# Shaping a nanobody against a putative ADA regulatory protein

The target was a putative ADA regulatory protein from Lactobacillales, possibly just one domain of it: MSNHVWVTEIDYVLNQHYAENITLDELAARVHGSKSHLRHVYKAQTGITPQQKLVTIRLSHAEHQLTNSSHSVAQIGRAVGIPNTAYFIKLFKKHYGVSPLQYRLAN

The starting binder was a nanobody of 124 residues: DVQLVESGGGLVQPGGSLRLSCAYSGSIDNIFIMDWYRQAPGKERELVAGIFPGSTPGADSTNYADSVKGRFTISRDSAKNTVYLQMNSLKPEDTAVYYCNADLVEDDEQYNYWGQGTQVTVSS

The two are predicted to dock like this:
Amino acid sequence: MSNHVWVTEIDYVLNQHYAENITLDELAARVHGSKSHLRHVYKAQTGITPQQKLVTIRLSHAEHQLTNSSHSVAQIGRAVGIPNTAYFIKLFKKHYGVSPLQYRLAN
Amino acid sequence: DVQLVESGGGLVQPGGSLRLSCAYSGSIDNIFIMDWYRQAPGKERELVAGIFPGSTPGADSTNYADSVKGRFTISRDSAKNTVYLQMNSLKPEDTAVYYCNADLVEDDEQYNYWGQGTQVTVSS
Repeated sequence: MSNHVWVTEIDYVLNQHYAENITLDELAARVHGSKSHLRHVYKAQTGITPQQKLVTIRLSHAEHQLTNSSHSVAQIGRAVGIPNTAYFIKLFKKHYGVSPLQYRLAN
Repeated sequence: DVQLVESGGGLVQPGGSLRLSCAYSGSIDNIFIMDWYRQAPGKERELVAGIFPGSTPGADSTNYADSVKGRFTISRDSAKNTVYLQMNSLKPEDTAVYYCNADLVEDDEQYNYWGQGTQVTVSS
């Protein structure tokens, strides 16, 4: 399997299962590879780890729910797979520059 | 367990430049937030710059304290597991110990790691 196919396959799994507790072992199993090799190839091609990509996917879905629903910040965090609300707020703020509530009020 | 090692500090004249490095190692799969802080004598530790990795090269999210915007640039080299702080147009008020910080979640617990710090001194 070429390195581009590995990244595409990993990204597909992450996008389909972003709200689930996906481990690196589960990712490796799905692409029929070792954890070490998967980590190395993914990072070499994308500049981030699969776990870092998963967080960005989760935050993108959270951003969409903030602007397209009335769910609470805590409900959104749980729904996207970041159930620790304080940590969810911190990650969102780091990624988008404002808290989830501030983001909702401005949009 | 995560280890952070800062380097690149030193003595520089006002208007000079330095590049700080933070090499990270250990259980690094879950490192999501990397920050630079600084602490001047008698003051509280303050955030200087932060980086949140983007999904593509060049798409990293960065943030800066107002006092350093336009002068400092945070960046990373994923192949070297290193975060950089390029400091230009240095001023005496930038004199501080600079610390690298990593924030991650492992097994639903949040962990915060600090390096030992590197001294930056700006004086004529």

The site was mostly helical. One side presented R39, K43 and a loop from G47 to T49, followed by Q51, Q52, V55, T56 and L59. The other offered P83, Y87, K90, L91, K94 and H95. Numbering runs sequentially along each chain, with no antibody scheme applied. Every structure and every verdict on binding came from prediction, and nothing was measured.

## 1. I31→S

We begin in CDR1, where the binder's I31 hydrogen-bonded through its backbone to target Q52. The first design put a serine there.

This was predicted to diminish binding, and the starting design remained the running best. No reliable pose emerged. Serine has the same backbone atoms, so the isoleucine side chain may have helped hold the loop in position.

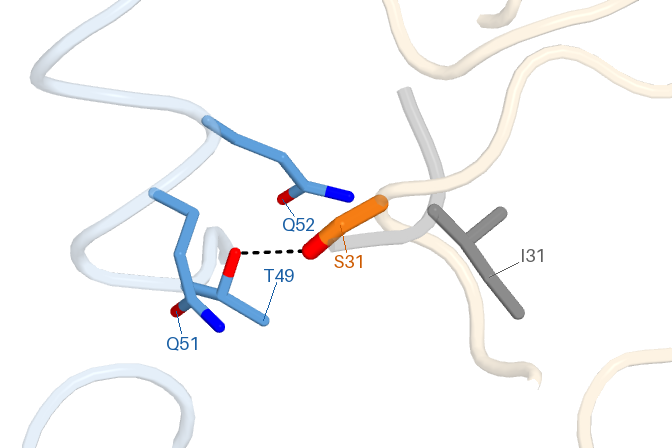
I31→S near target T49, Q51 and Q52, with the old side chain in gray, the new one in orange and target residues in blue. Here and below, any dashes link polar atoms that lie close in one sampled model; some don't hold up in repeat predictions, and the text doesn't count them.

## 2. I33→A

Two positions along, the binder's I33 rested against target K90, L91 and K94. Alanine trimmed it to a methyl group.

The modelled interaction got weaker, and the mutation was dropped. The binder could not be placed with confidence. Lysines have long hydrocarbon stems, and together with L91 these probably formed a greasy patch that alanine was too short to cover.

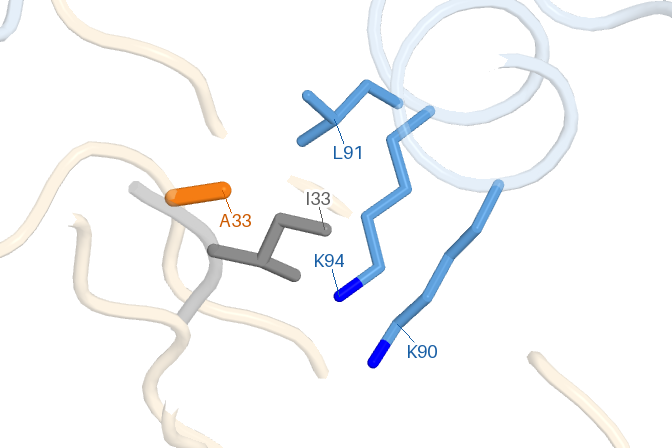
I33→A beside target K90, L91 and K94.

## 3. F52→Y

In CDR2, the binder's F52 lay against target V55, L59, K94 and H95. Tyrosine added a hydroxyl to the tip of the ring.

The change was expected to reduce affinity and was not kept. With the pose uncertain, we can only infer that the extra length or polarity suited this largely nonpolar spot poorly.

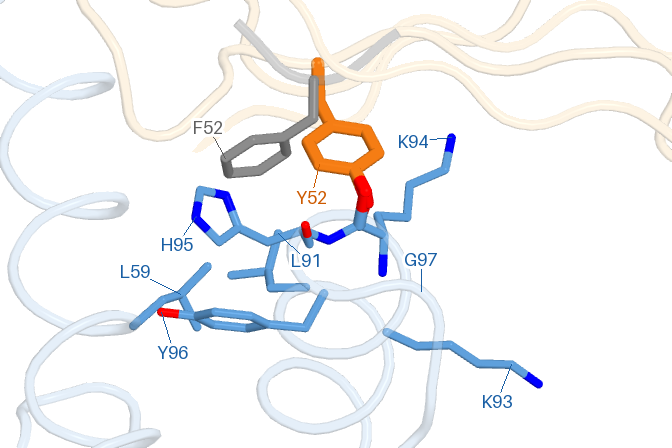
F52→Y with target L59, L91, K94 and H95 among the surrounding residues.

## 4. I28→R + F52→Y

The same tyrosine now came with an arginine at CDR1 position 28. In the running best, I28 only grazed target K43, while F52 sat among V55, L59, K94 and H95.

The modelled interface deteriorated, leaving the starting design in place. There was no dependable pose to inspect. Arginine evidently did not rescue the tyrosine, but its own effect could not be separated out.

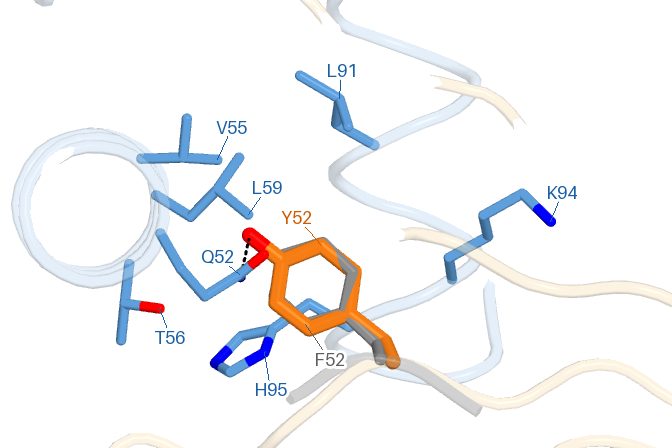
F52→Y in the double mutant, near target V55, L59, K94 and H95.

## 5. F52→R + D108→Y

Here arginine replaced the binder's F52, the ring next to target L59, K94 and H95. In CDR3, tyrosine replaced D108, which had brushed target N84.

Together they were predicted to diminish binding, and neither went forward. The complex had no well-defined arrangement. A positive charge amid hydrophobic residues and beside K94 is a plausible liability, although either mutation could have contributed.

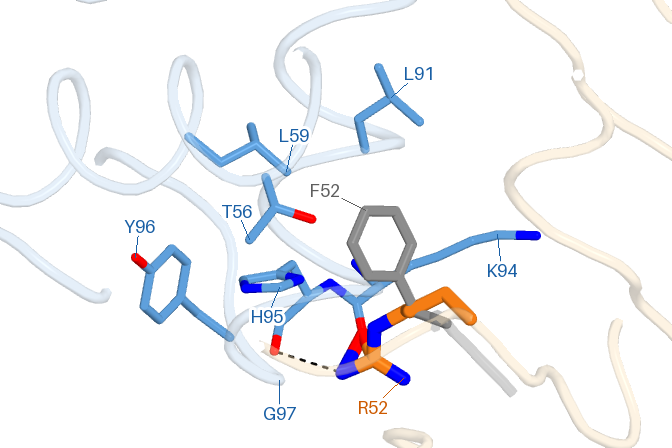
F52→R near target T56, L59, L91, K94 and H95.

## 6. D29→L + F32→N

This design changed two CDR1 residues. D29 had formed a salt bridge with target R39 and a backbone hydrogen bond to T49, and F32 had leaned on target Q51, Q52 and V55.

The pair was expected to reduce affinity, so the running best stood. No trustworthy binding mode was found. Leucine cannot form a salt bridge and asparagine offers little nonpolar surface, so either loss might explain the result.

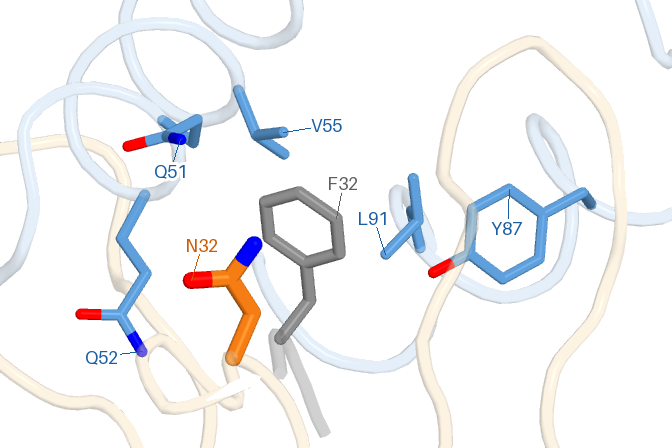
F32→N laid onto the earlier design's pose, with target Q51, Q52, V55, Y87 and L91.

## 7. P53→Q + Q110→E

Next came one mutation each in CDR2 and CDR3. The binder's P53 had been in contact with target Q52, and its Q110 with target Y87.

The modelled interface improved, and this design became the running best. Q53 kept the contact with Q52 and added a hydrogen bond to it. E110 stayed against Y87 and formed a salt bridge with target K90, while binder D29 picked up contact with Q51. Both mutations added polar partners without giving up packing, which probably helped, though this comparison could not divide the credit.

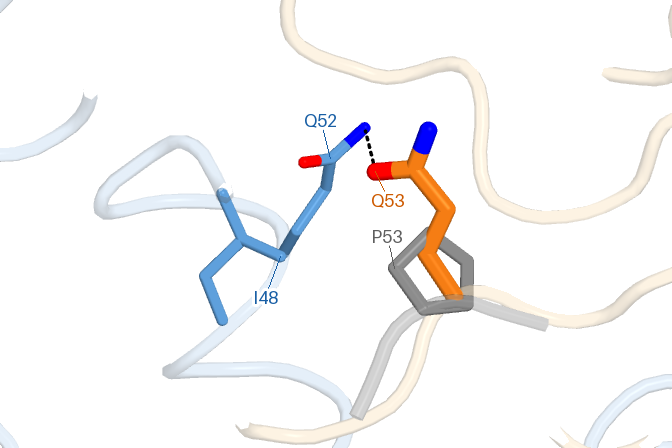
P53→Q beside target I48 and Q52.

## 8. L104→V

With Q53 and E110 in place, valine replaced L104 in CDR3, a residue that had made only glancing contact with target Y87.

This was predicted to boost binding, and V104 was carried forward. The valine itself made no lasting contact with the target. Elsewhere, binder F32 reached Y87, and the backbone of binder G54 hydrogen-bonded to target T56. The benefit therefore seems to have been indirect, perhaps through how the loops settled together.

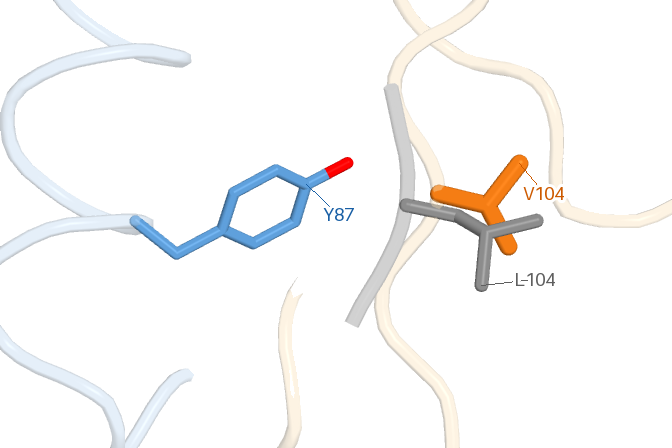
L104→V near target Y87.

## 9. G54→D

The binder's G54, with its new backbone hydrogen bond to target T56, was changed to aspartate.

The modelled interaction got much weaker, and glycine stayed. The binder no longer had a convincing placement. Glycine fits tight spaces and adopts backbone angles that other residues resist, so a charged side chain may have crowded the interface or distorted the turn.

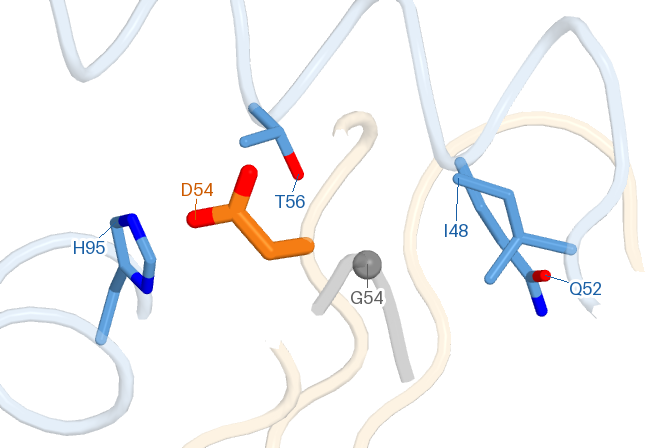
G54→D superimposed on the earlier design's pose, with target I48, Q52, T56 and H95.

## 10. F32→M

By now the binder's F32 touched target Q51, Q52, V55, Y87 and L91. Methionine exchanged its rigid ring for a flexible nonpolar chain.

The mutation was expected to enhance affinity, and it joined the running best. M32 covered a smaller patch, made up of Q52, V55 and L91. Binder D103 now lay against Y87 and hydrogen-bonded to it, although framework R76 lost its bond to the backbone of target G47. Removing the ring may have freed Y87 to engage CDR3.

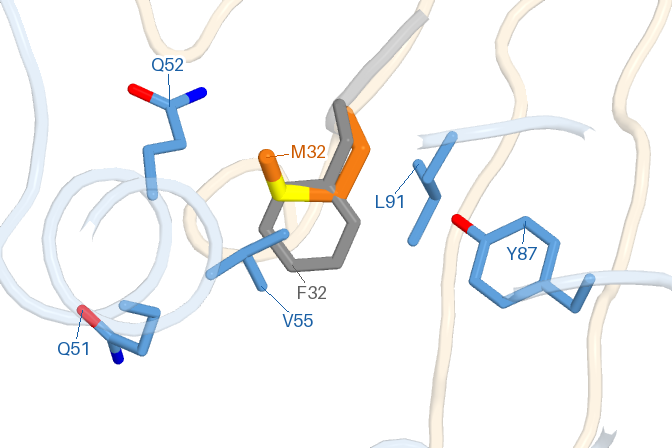
F32→M among target Q51, Q52, V55, Y87 and L91.

## 11. S55→V

In CDR2, S55 was only skimming target I48 and H95. This design made it a valine.

Predicted binding was essentially unchanged, and the running best kept its serine. Valine made similarly faint contact with target I48, T56 and H95. The binder's own T56 gained a hydrogen bond to the backbone of target T46, but its S61 lost contact with H95 and its D103 let go of Y87. Those shifts may have roughly cancelled.

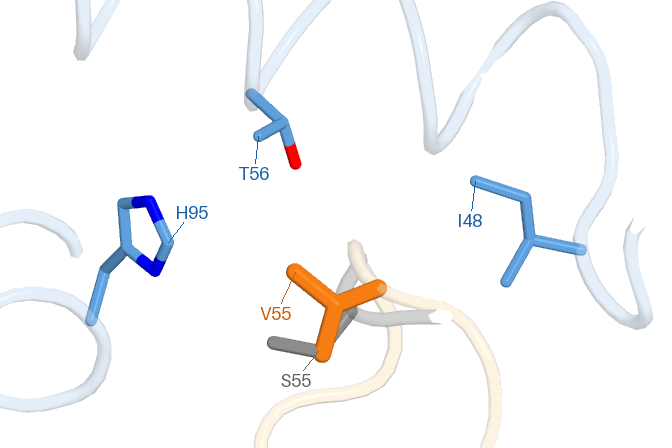
S55→V near target I48, T56 and H95.

## 12. F52→I

We return to the binder's F52, which at this stage sat against target L59, K94 and H95. Its replacement was isoleucine.

The modelled interface deteriorated sharply, and the mutation was discarded. The prediction did not settle on a pose. Hydrophobicity alone was apparently insufficient here, and isoleucine's branch next to the backbone may have been an awkward fit.

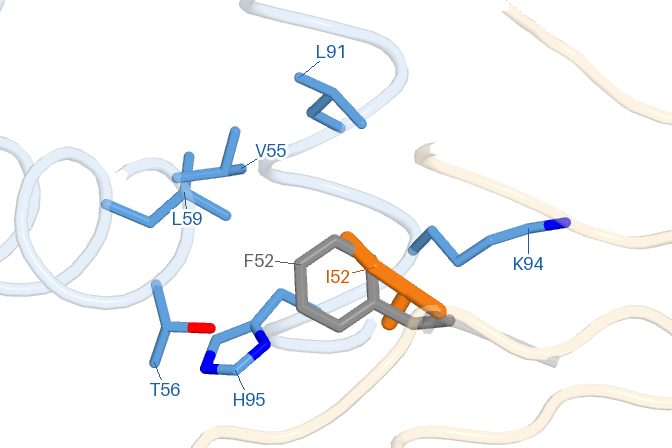
F52→I surrounded by target V55, T56, L59, L91, K94 and H95.

## 13. D29→S

Serine now replaced the binder's D29. The aspartate had nestled against target R39, T49 and Q51, with a salt bridge to R39 and a backbone hydrogen bond to T49.

This was predicted to diminish binding greatly, so D29 was retained. S29 made only marginal contact with R39, T49 and Q52. In CDR3, D103 lost its hydrogen bond to Y87, D108 left P83, and E110 lost its bridge to K90. Instead, binder D107 met target T23 and D108 paired with target R58. Such widespread changes suggest that the charge pair with R39 helped orient the whole binder.

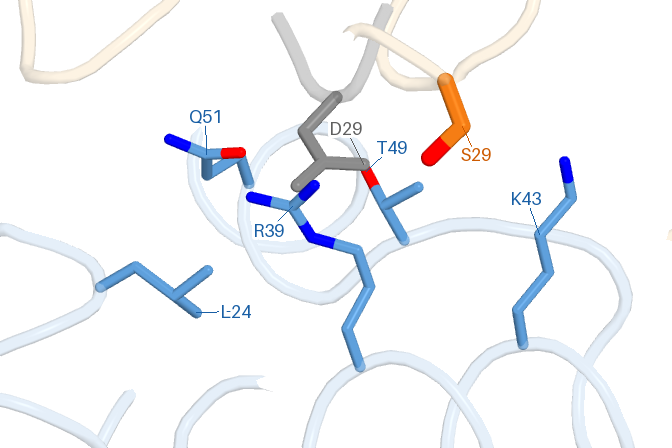
D29→S with target L24, R39, K43, T49 and Q51.

## 14. M32→F + E110→Q

This design restored two starting residues. The binder's M32 had been touching target Q52, V55 and L91, and its E110 had been lying on Y87 while pairing with K90.

The reversal was expected to reduce affinity substantially and was not adopted. F32 again spread to Q51 and Y87, and Q110 kept Y87 but had no salt bridge. Binder D103 lost its hydrogen bond to Y87, and D108 lost P83. Since the exchange at position 32 alone had made a smaller difference in design 10, the charge on E110 probably mattered too.

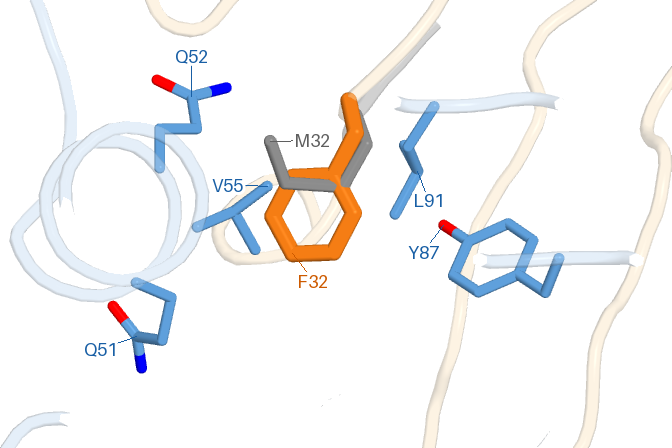
M32→F alongside target Q51, Q52, V55, Y87 and L91.

## 15. I33→E + G54→N

Glutamate replaced the binder's I33, which covered target K90, L91 and K94. Asparagine replaced G54, whose backbone bonded to target T56.

The modelled interaction became far weaker, and both mutations were left behind. No credible pose was available. A glutamate between lysines can look attractive, but it would sacrifice nonpolar contact with their stems and with L91. Position 54 had also resisted a side chain before, so either change could have been responsible.

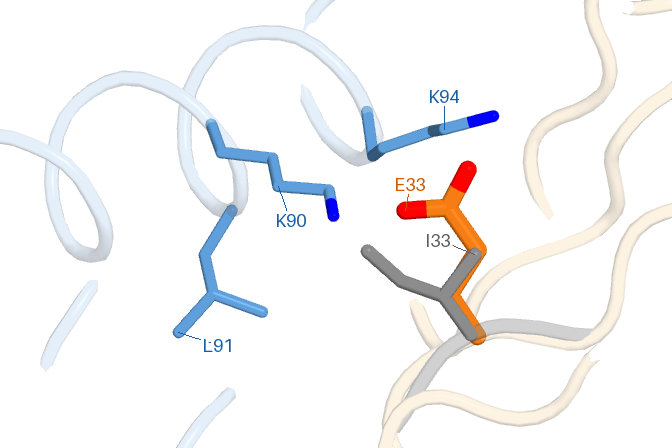
I33→E placed on the earlier design's pose, beside target K90, L91 and K94.

## 16. G50→Q

At the start of CDR2, G50 scarcely reached target K94. Glutamine gave this position a long polar side chain.

The mutation was predicted to diminish binding markedly, and the running best was unchanged. Q50 did hydrogen-bond to K94, and binder R76 regained its bond to the G47 backbone. However, binder N63 lost its own hydrogen bond to K94, S61 came away from target H95, and N30 from target Q51. The new side chain seems to have displaced a better arrangement.

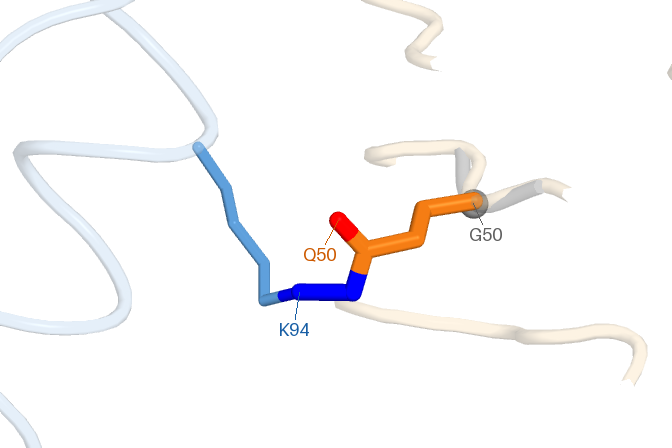
G50→Q next to target K94.

## 17. F52→N

Asparagine was then tried in place of the binder's F52, still seated against target L59, K94 and H95.

This was expected to reduce affinity by a wide margin, and it was not kept. The binding geometry was left unresolved. A short polar amide was probably a poor match for the nonpolar surfaces around this position.

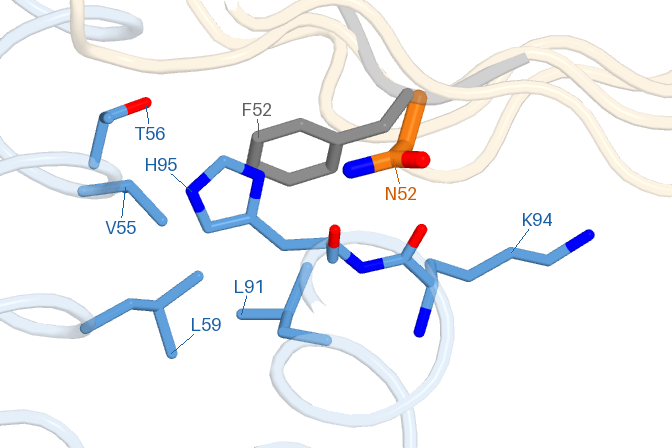
F52→N overlaid on the earlier design's pose, near target V55, L59, K94 and H95.

## 18. F52→L + V105→L

This design introduced two leucines. One replaced the binder's F52, against target L59, K94 and H95, and the other replaced V105 in CDR3, against target Y87.

The modelled interaction got stronger, making this the running best. L52 retained only H95, and L105 stayed on Y87. Binder M32 gained Q51 and lost L91, G54 lost its hydrogen bond to target T56, and P57 left target G47. These contacts do not readily explain the gain. Leucine, nonpolar and branched farther out than isoleucine, may have been tolerated at 52 while L105 fitted Y87 better, but neither mutation was tested alone.

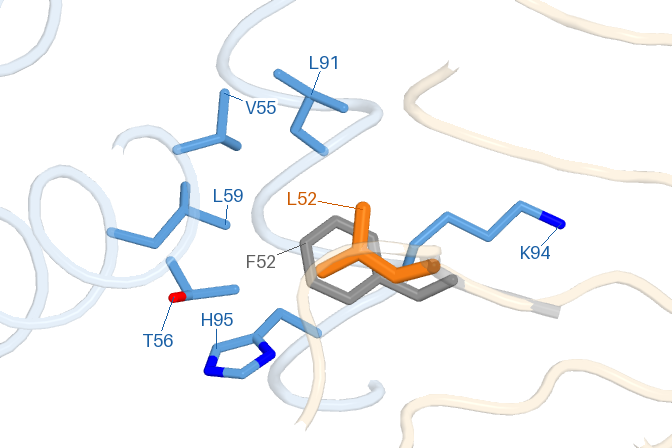
F52→L amid target V55, T56, L59, L91, K94 and H95.

## The resulting nanobody

Design 18 was the best overall, with this sequence: DVQLVESGGGLVQPGGSLRLSCAYSGSIDNIMIMDWYRQAPGKERELVAGILQGSTPGADSTNYADSVKGRFTISRDSAKNTVYLQMNSLKPEDTAVYYCNADVLEDDEEYNYWGQGTQVTVSS

It carried F32→M + F52→L + P53→Q + L104→V + V105→L + Q110→E. Its interface was modelled with confidence, and its predicted binding was far stronger than that of the starting design.

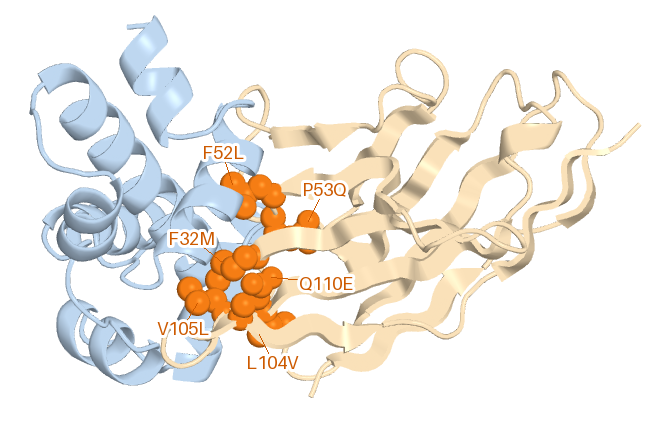
The whole final complex, with the target in pale blue, the binder in pale orange and the side chains that differ from the start as orange spheres.

## What this target wants from a binder

The predictions favored acidic binder residues facing the target's positive charges: D29 with R39, D35 with K94, and D103 and E110 with K90. Of these, D29 had the most direct support.

Between the charges, they favored nonpolar side chains of particular shapes. The binder's I33 covered K90, L91 and K94, flexible M32 lay across Q51, Q52 and V55, and L105 rested on Y87. Position 52, beside target H95, accepted phenylalanine or, in the company of L105, leucine.

Hydrogen bonds completed the modelled interface, from the backbones of binder D29 and I31 to target T49 and Q52, from D103 to Y87, and from framework S78 and N81 to K43. Binder Q53 lay against Q52, and V104 appeared to help without a steady contact of its own.

The predictions argued against removing the charge at 29, shrinking I31 or I33, replacing the glycines at 50 and 54 with polar or charged residues, and putting a polar, charged or beta-branched side chain at 52. They rewarded new polar contacts where the surrounding packing survived.